An isoleucine on a β-strand lay in the middle of the site, with a loop bearing tyrosine, valine and leucine to one side and a pair of acidic residues to the other. The target was an inhibitor I9 domain-containing protein from Agaricomycetes, possibly just one domain of it, and the binder was a 126-residue nanobody. All structures and binding effects described here were computed, and none was measured.

Target sequence: MSTQSTACIVVFKDHATQDQIDRYAEQINGGGGAVTARYDSVLKGFAATLTASQLQSFQGDDIIQYIEPDQVITIAPPGSDVQ

Starting nanobody: QVQLVESGGGLVQAGDSLRLSCAASGRTSSIRLVAWFRQAPGKEREFVAAIFWRAGIAYYADSVRGRFTISKDNAKNTVNLRMNSLKSEDTAIYYCAAATRFPSDDGFSPDGWDYWGQGTQVTVSS

Predicted structure:
């Protein structure tokens, strides 16, 4: 069975540095998630699949402004059950 | 379908403020983001500001950061753009756009947006 993960948009606060954002991307890629796209012009962030542990941990981090599921929420998306 | 109707444009002087509104109707639960774009004569349509439909978190092009504020009125399904300290280079047709998926990572180009209003003219005289 594949490990559950959640496709998300991870958005960082304005004061986040590129080095900090890069460290999160490395953490995700090295920890069972995957960064699939970067945003670096209008907003600071990336699209990624996050493990349940990563999603829970990142929601508590001061530098992260918002994590949004990468699907319209009319039914709970697959992999969104990290809580 | 989603319909978007802009209002609030007009002629103002440099330094003035103006407030644009974008009323959304139809299947608004499918919206992920709403944005304002603008198009000056002879130029391409460019991103101005965006807001997450559900979370209310706002983003701005560098040229308007600190001067413009995008906000959402959930009760009216309306997205507003408050424009302060207007400059002549802000003269443009302002378009409201909605996306049902997150746009590409190329600076929120117009190509990634599913629904558009017809635009409202803002003219800033010097």
């Amino acid at each position: 069975m594949s490990t559950q993960s959640t496709a998300c948009i991870v958005v960082f606060k304005d004061h986040a540095t590129q080095d900090q954002i890069d460290r999160y991307a490395e953490q995700i890629n090295g920890g069972g998630g995957a960064v699939t796209a970067r945003y670096d012009s209008v907003l600071k962030g990336f699209a990624a699949t996050l493990t349940a542990s990563q999603l829970q941990s990142f929601q508590g981090d001061d530098i992260i402004q918002y994590i949004e599921p990468d699907q319209v929420i009319t039914i709970a998306p697959p992999g969104s059950d990290v809580q | 379908q989603v319909q978007l109707v802009e209002s609030g444009g007009g002629l103002v002087q440099a330094g003035d403020s103006l407030r644009l509104s974008c009323a959304a109707s139809g299947r608004t639960s499918s919206i992920r983001l709403v944005a304002w774009f603008r198009q000056a004569p002879g130029k391409e349509r460019e991103f101005v500001a965006a807001i997450f439909w559900r979370a209310g978190i706002a983003y701005y092009a560098d040229s308007v950061r600190g001067r413009f504020t995008i906000s959402k009125d959930n009760a009216k399904n309306t997205v507003n753009l408050r424009m302060n300290s207007l400059k002549s280079e802000d003269t443009a047709i302002y378009y409201c756009a909605a996306a049902t998926r997150f746009p590409s990572d190329d600076g929120f180009s117009p190509d990634g947006w599913d629904y558009w209003g017809q635009g409202t003219q803002v003219t800033v005289s010097s």

Numbering runs sequentially along each chain, with no antibody scheme. At the start, binder F102 in CDR3 lay against that isoleucine, target I9, and against E68. Binder F47, Y59 and F108 gathered around target V42, while binder F52, A55 and I57 covered target Y66. Binder R32 in CDR1 formed a salt bridge with target E68. Each round mutated the reference, meaning the best design so far.

The first round combined A55V in CDR2 with F102I and P103D in CDR3, and the complex was predicted to be less stable. The mutant could not be placed reliably on the target. Losing the ring against target I9 and E68 may have mattered, but so may the branching beside Y66 or the charge near Y39.

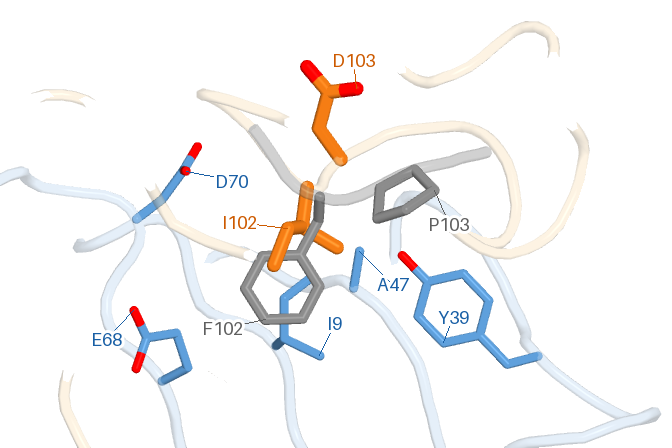
F102I and P103D near target I9, Y39 and E68, with old side chains gray, new ones orange and target residues blue. The close-ups each come from a single predicted structure, whose polar contacts are dashed; the description keeps to bonds found in a majority of the models.

Y59G in CDR2 and S104E in CDR3 left the binder with tighter predicted binding, and both entered the reference. The tyrosine had rested on target V42 and L43, which glycine only grazed, but neighbouring binder Y60 gained a backbone-to-backbone hydrogen bond with V42. Removing the ring may have let the chains approach. Binder E104 brushed target T36 and A37, where serine had brushed Y39, and binder R32 lost its salt bridge to target E68.

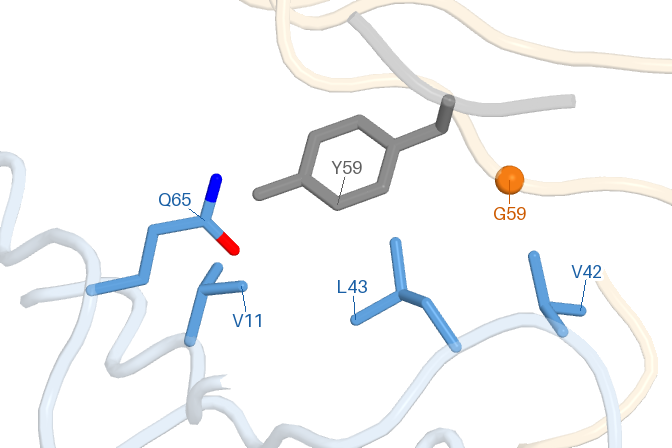
Y59G beside target V11, V42 and L43.

Under F108Y in CDR3, computed affinity went down. The phenylalanine had sat against target Y39 and V42, and the tyrosine variant had no dependable bound structure. An added hydroxyl may suit this largely nonpolar patch poorly.

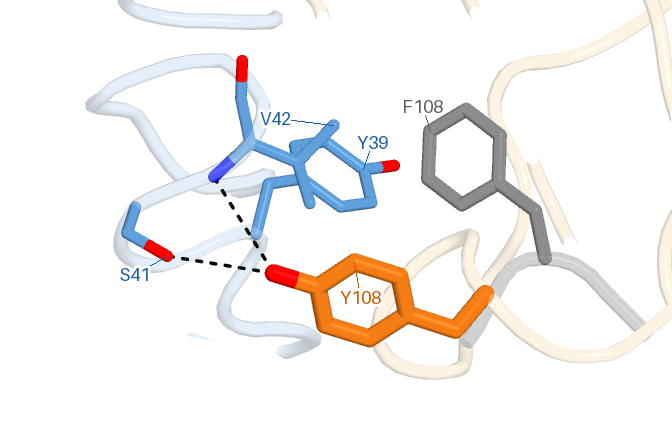
F108Y with target Y39, S41 and V42.

F108L weakened predicted binding. Leucine kept the position hydrophobic but gave up the flat ring against target Y39 and V42. The binding mode became uncertain, so there were no new contacts to explain the loss.

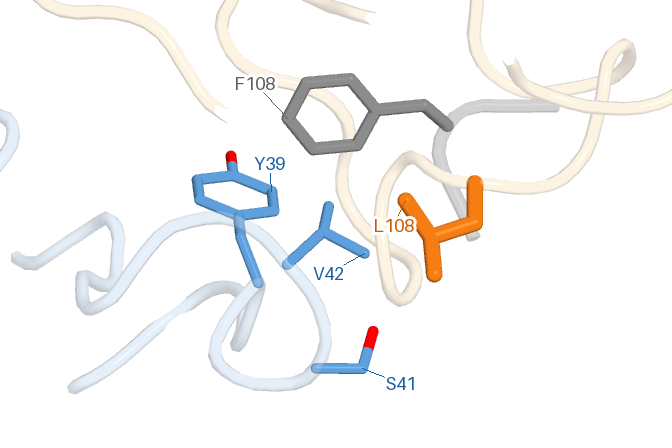
F108L with target Y39, S41 and V42.

With F102W and F108L together, the modelled complex was less stable. Binder F102 had by now spread across target C8, I9 and E68 through D70. How the larger indole would lie there remained unresolved, and the leucine had already been unfavorable alone.

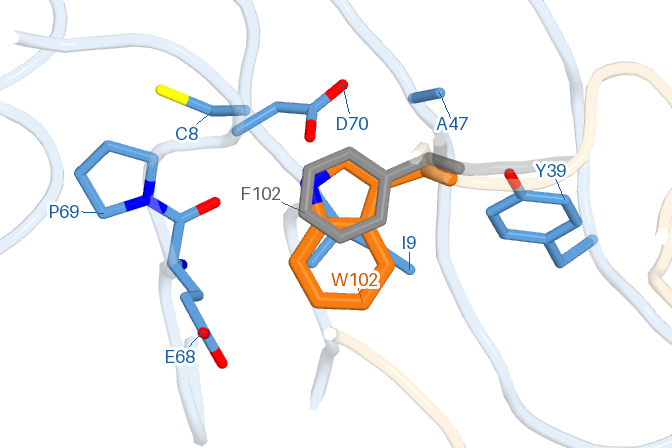
F102W among target C8, I9, E68 and D70.

The sixth round, G59Y with D106S in CDR3, was expected to leave the binder holding less tightly. Binder G59 had only skimmed target V42 and L43, and binder D106 target R38, Y39 and S41. No trustworthy arrangement emerged, so restored bulk and lost charge could not be told apart as causes.

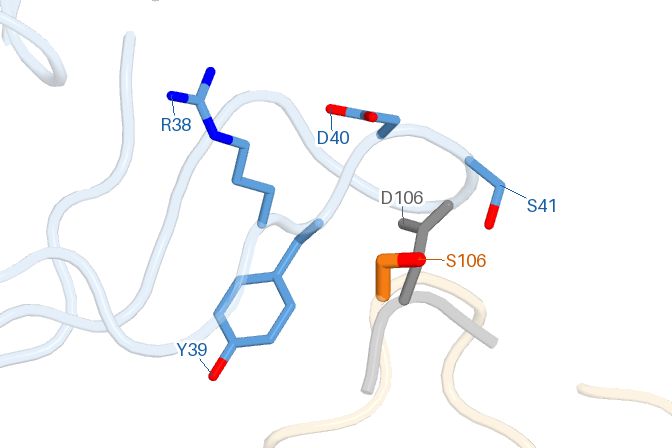
D106S near target R38, Y39 and S41.

Under R27Y in CDR1 with F102D and G107S in CDR3, predicted affinity fell. Binder R27 had made no lasting contact, and G107 had just reached target S41. The mutant's placement was unclear, though replacing a ring with a carboxylate between hydrophobic target I9 and acidic E68 and D70 was a plausible liability.

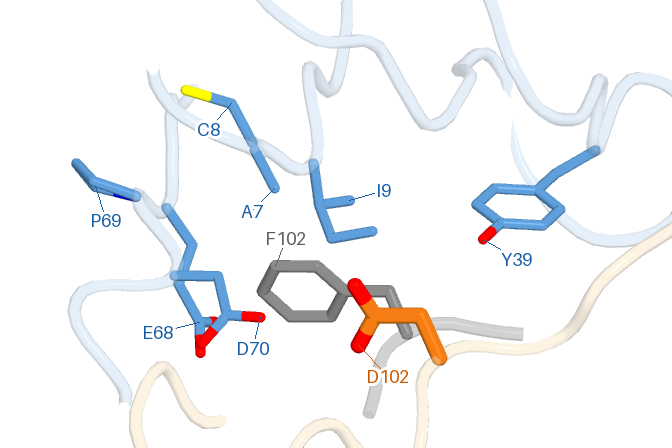
F102D among target I9, E68 and D70.

R32Y, G59L and F102H together weakened modelled binding. They removed the arginine's salt bridge to target D70, added bulk by V42 and L43, and put a more polar ring over I9. Any of these could have contributed, as no convincing complex was obtained.

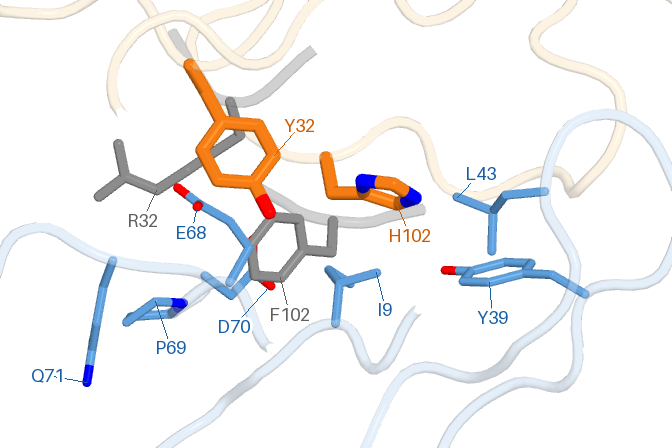
F102H and R32Y near target I9, E68 and D70.

Once the binder acquired R27V, the complex was predicted to be about as stable as before. Neither side chain touched the target consistently, and the reference kept its arginine.

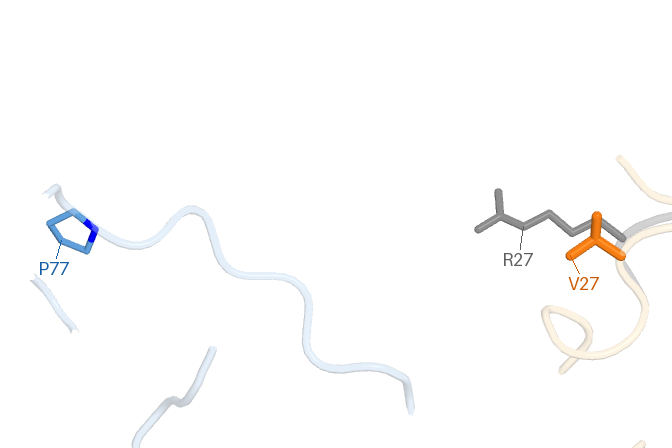
R27V with target P77.

F52I in CDR2 with F102W and D105I in CDR3 left the binder gripping far more tightly in the prediction, and all three were carried forward. The tryptophan retained the phenylalanine's contacts with target C8, I9, E68 and D70 and added a hydrogen bond to the E68 backbone. An indole offers both a broad face and an NH donor, which may suit a nonpolar patch with a polar rim. Binder I52 kept target I9 and exchanged L43 for Y66, while binder I105 only brushed target A37, much as the aspartate had brushed that stretch. Binder R101 and E104 also settled against target D70 and T36, respectively. No single mutation could be credited.

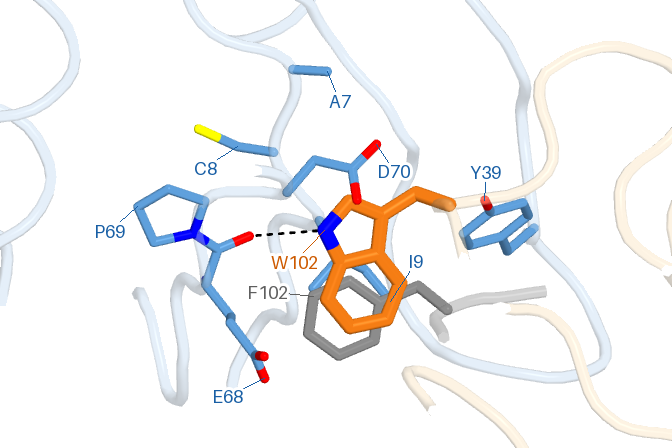
F102W among target C8, I9, E68 and D70.

Under F108L, now made on this new reference, computed affinity went up, and the leucine was kept. Both side chains lay against target Y39, V42 and L43, so the contacts did not explain the gain. The same mutation had been unfavorable in the fourth round, suggesting that its fit depended on the changes since made at binder positions 52, 102 and 105.

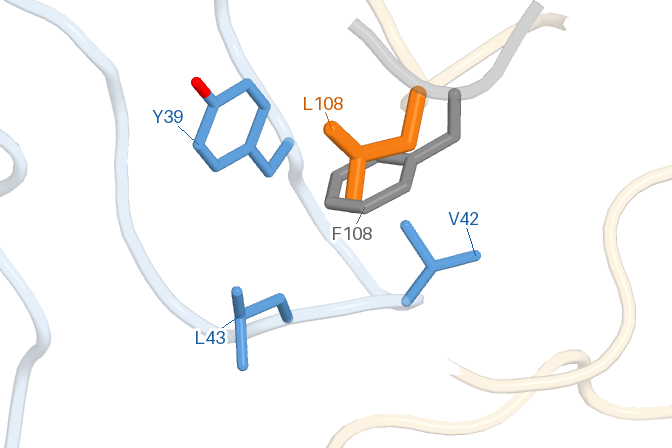
F108L against target Y39, V42 and L43.

A55G with L108I greatly weakened predicted binding. Isoleucine, which branches closer to the backbone, only grazed target V42 where leucine had covered Y39, V42 and L43. The backbone bond between binder Y60 and target V42 also disappeared. Glycine traded alanine's packing against target Y66 for a backbone hydrogen bond to it, and may have shared the blame.

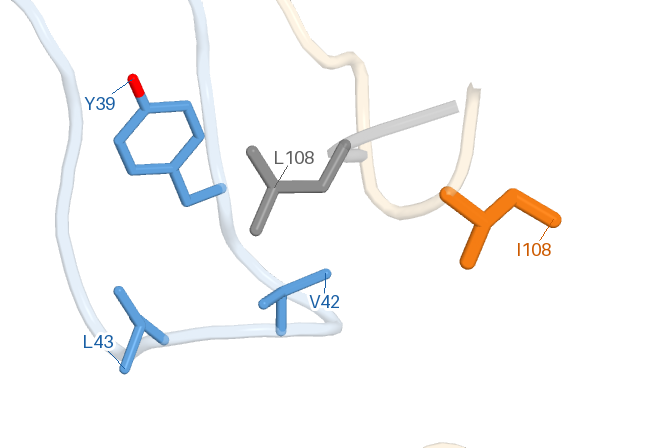
L108I beside target Y39, V42 and L43.

With the reversions I52F and W102F, the complex was modelled as far less stable. Binder F52 reached target I9, V11 and L43 but left Y66. Binder F102 still covered target I9, but lacked the tryptophan's hydrogen bonds to D70 and the E68 backbone. Binder D106 and G107 also lost their bonds to the target R38 backbone, suggesting that CDR3 had loosened more widely.

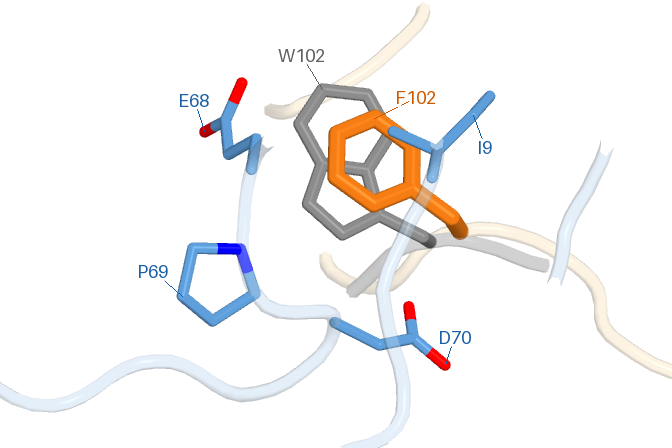
W102F near target I9, E68 and D70, with the old binder laid onto the new pose.

L108A left the binder with looser predicted binding. A methyl group could not span target Y39, V42 and L43, and merely brushed S41 and V42. Hydrogen bonds to the target backbone at V42 and R38 vanished, although binder D106 found target S41. This lone change suggested that leucine helped hold the neighbouring backbones in register.

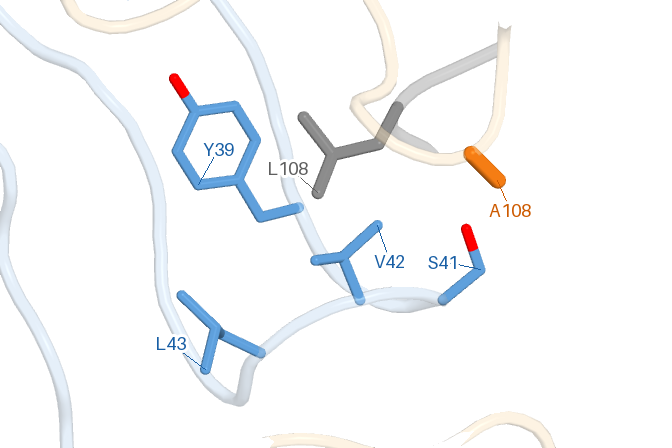
L108A beside target Y39, V42 and L43.

Under G59L, G107R and L108F, expected affinity dropped sharply. Binder R107 preserved glycine's backbone bond to target R38, and binder L59 took up target L43, which F108 no longer reached. Binder Y60 lost its bond to target V42, and binder I52 came off target I9. Extra bulk around the target loop may have pushed the partners apart.

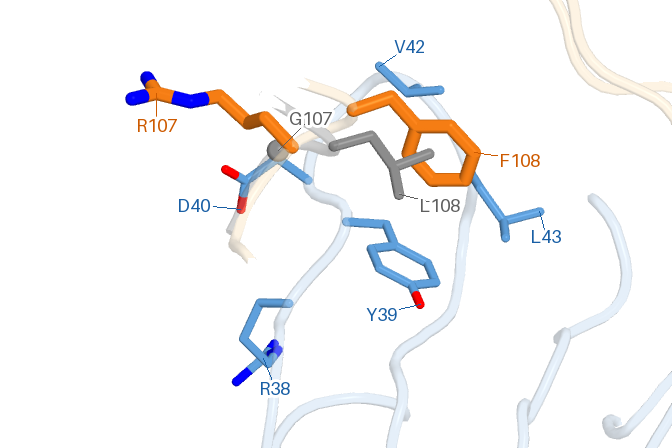
L108F and G107R near target R38, Y39 and V42.

W102L, E104H and D106G severely weakened computed binding. Leucine still met target I9 but lost E68 and the indole's hydrogen bonds. Histidine left target T36 to bond with Y39, and the backbone bonds to target R38 went from both binder 106 and 107. Much of CDR3's polar anchoring was gone, and a renewed salt bridge from binder R32 to target E68 did not make up for it.

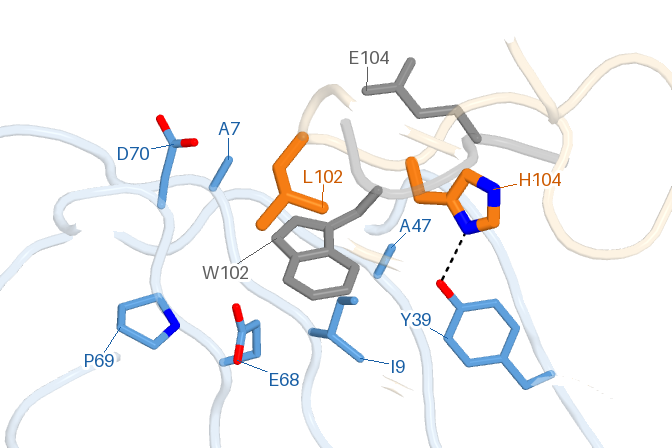
W102L and E104H near target I9, Y39 and E68, with the old binder laid onto the new pose.

When the binder took on R54F in CDR2 and W102N, the predicted complex became much less stable. The arginine had formed a salt bridge with target E68, whereas phenylalanine hardly met Y66 or E68. Asparagine bonded to the target C8 backbone and touched I9 and A47, but no longer reached E68 or D70. Both mutations thus withdrew partners from the acidic edge, even though binder R32 again paired with target E68.

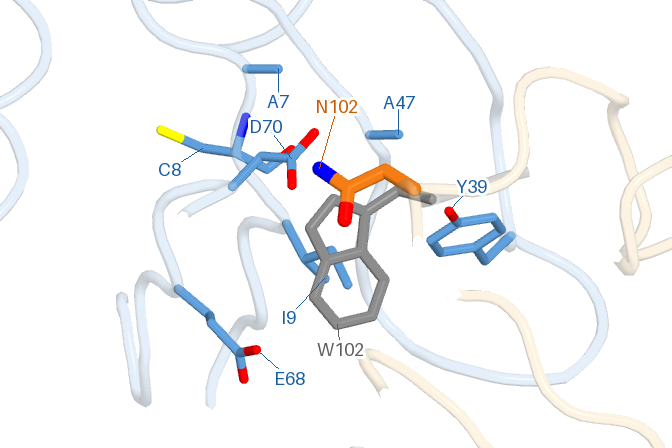
W102N among target C8, I9, E68 and D70.

G59Y, W102F and L108F left the binder far less tightly bound in the model. The nanobody shifted, with Y59 back on target V42 and L43, F108 on S41 and V42, and F102 moving toward Y39 and L43 without the tryptophan's hydrogen bonds. Binder Y60 lost its bond to target V42, and binder R54 ceded target E68 to R32. Aromatic contact apparently did not compensate for the displaced polar bonds.

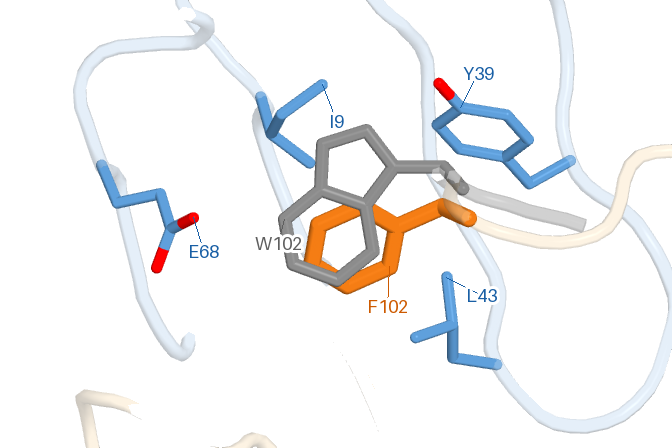
W102F near target I9, Y39, L43 and E68, with the old binder laid onto the new pose.

Under S29D in CDR1, predicted affinity held roughly steady. Neither serine nor aspartate made persistent contact with the target, and the mutation was not retained.

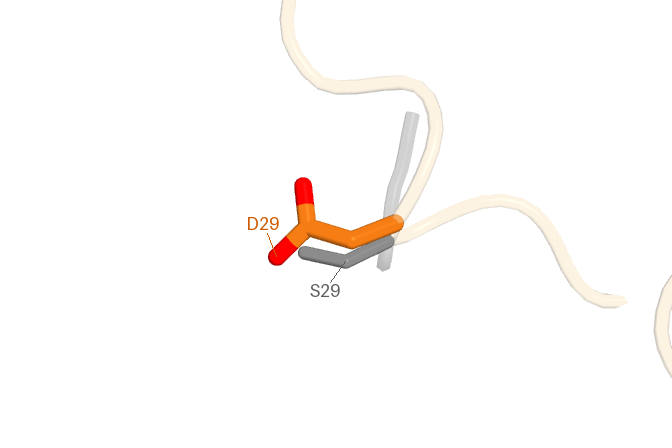
S29D, with no target residue close enough to be drawn.

The best design overall came from the eleventh round and carried F52I, Y59G, F102W, S104E, D105I and F108L. It was predicted to bind far better than the start, with a confidently modelled interface.

Final nanobody: QVQLVESGGGLVQAGDSLRLSCAASGRTSSIRLVAWFRQAPGKEREFVAAIIWRAGIAGYADSVRGRFTISKDNAKNTVNLRMNSLKSEDTAIYYCAAATRWPEIDGLSPDGWDYWGQGTQVTVSS

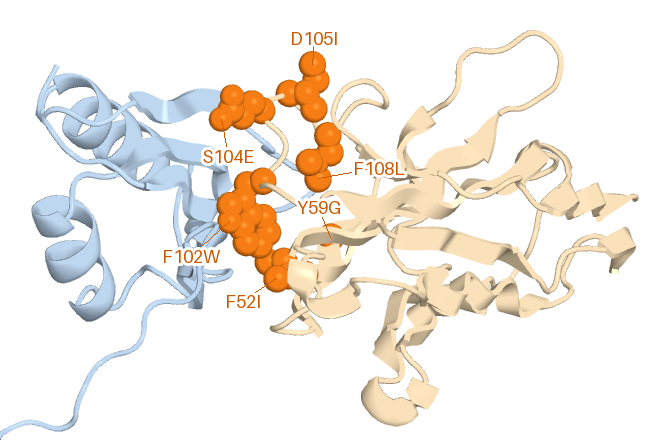
The final complex, with the target pale blue, the binder pale orange and side chains that differ from the start as orange spheres.

The predictions favored hydrophobic cover of target I9 and the Y39, V42 and L43 patch, bordered by hydrogen bonds to the target backbone. At binder 102 they favored tryptophan, which could cover I9 while bonding at the acidic edge, although it was never tested alone. At binder 108, leucine beat phenylalanine and alanine, its advantage over phenylalanine appearing only alongside I52, W102 and I105. The best design also had isoleucine at 52 against target I9 and Y66, arginine at 54 for target E68, and glycine at 59, which seemed to leave room for binder Y60 to bond with target V42.

The predictions argued against bulk at binder 59, smaller side chains at 102 and loss of the 106 and 107 bonds to the target R38 backbone, though the evidence came mostly from combined mutations. Binder positions 27 and 29 lay outside the interface and made little difference when changed alone.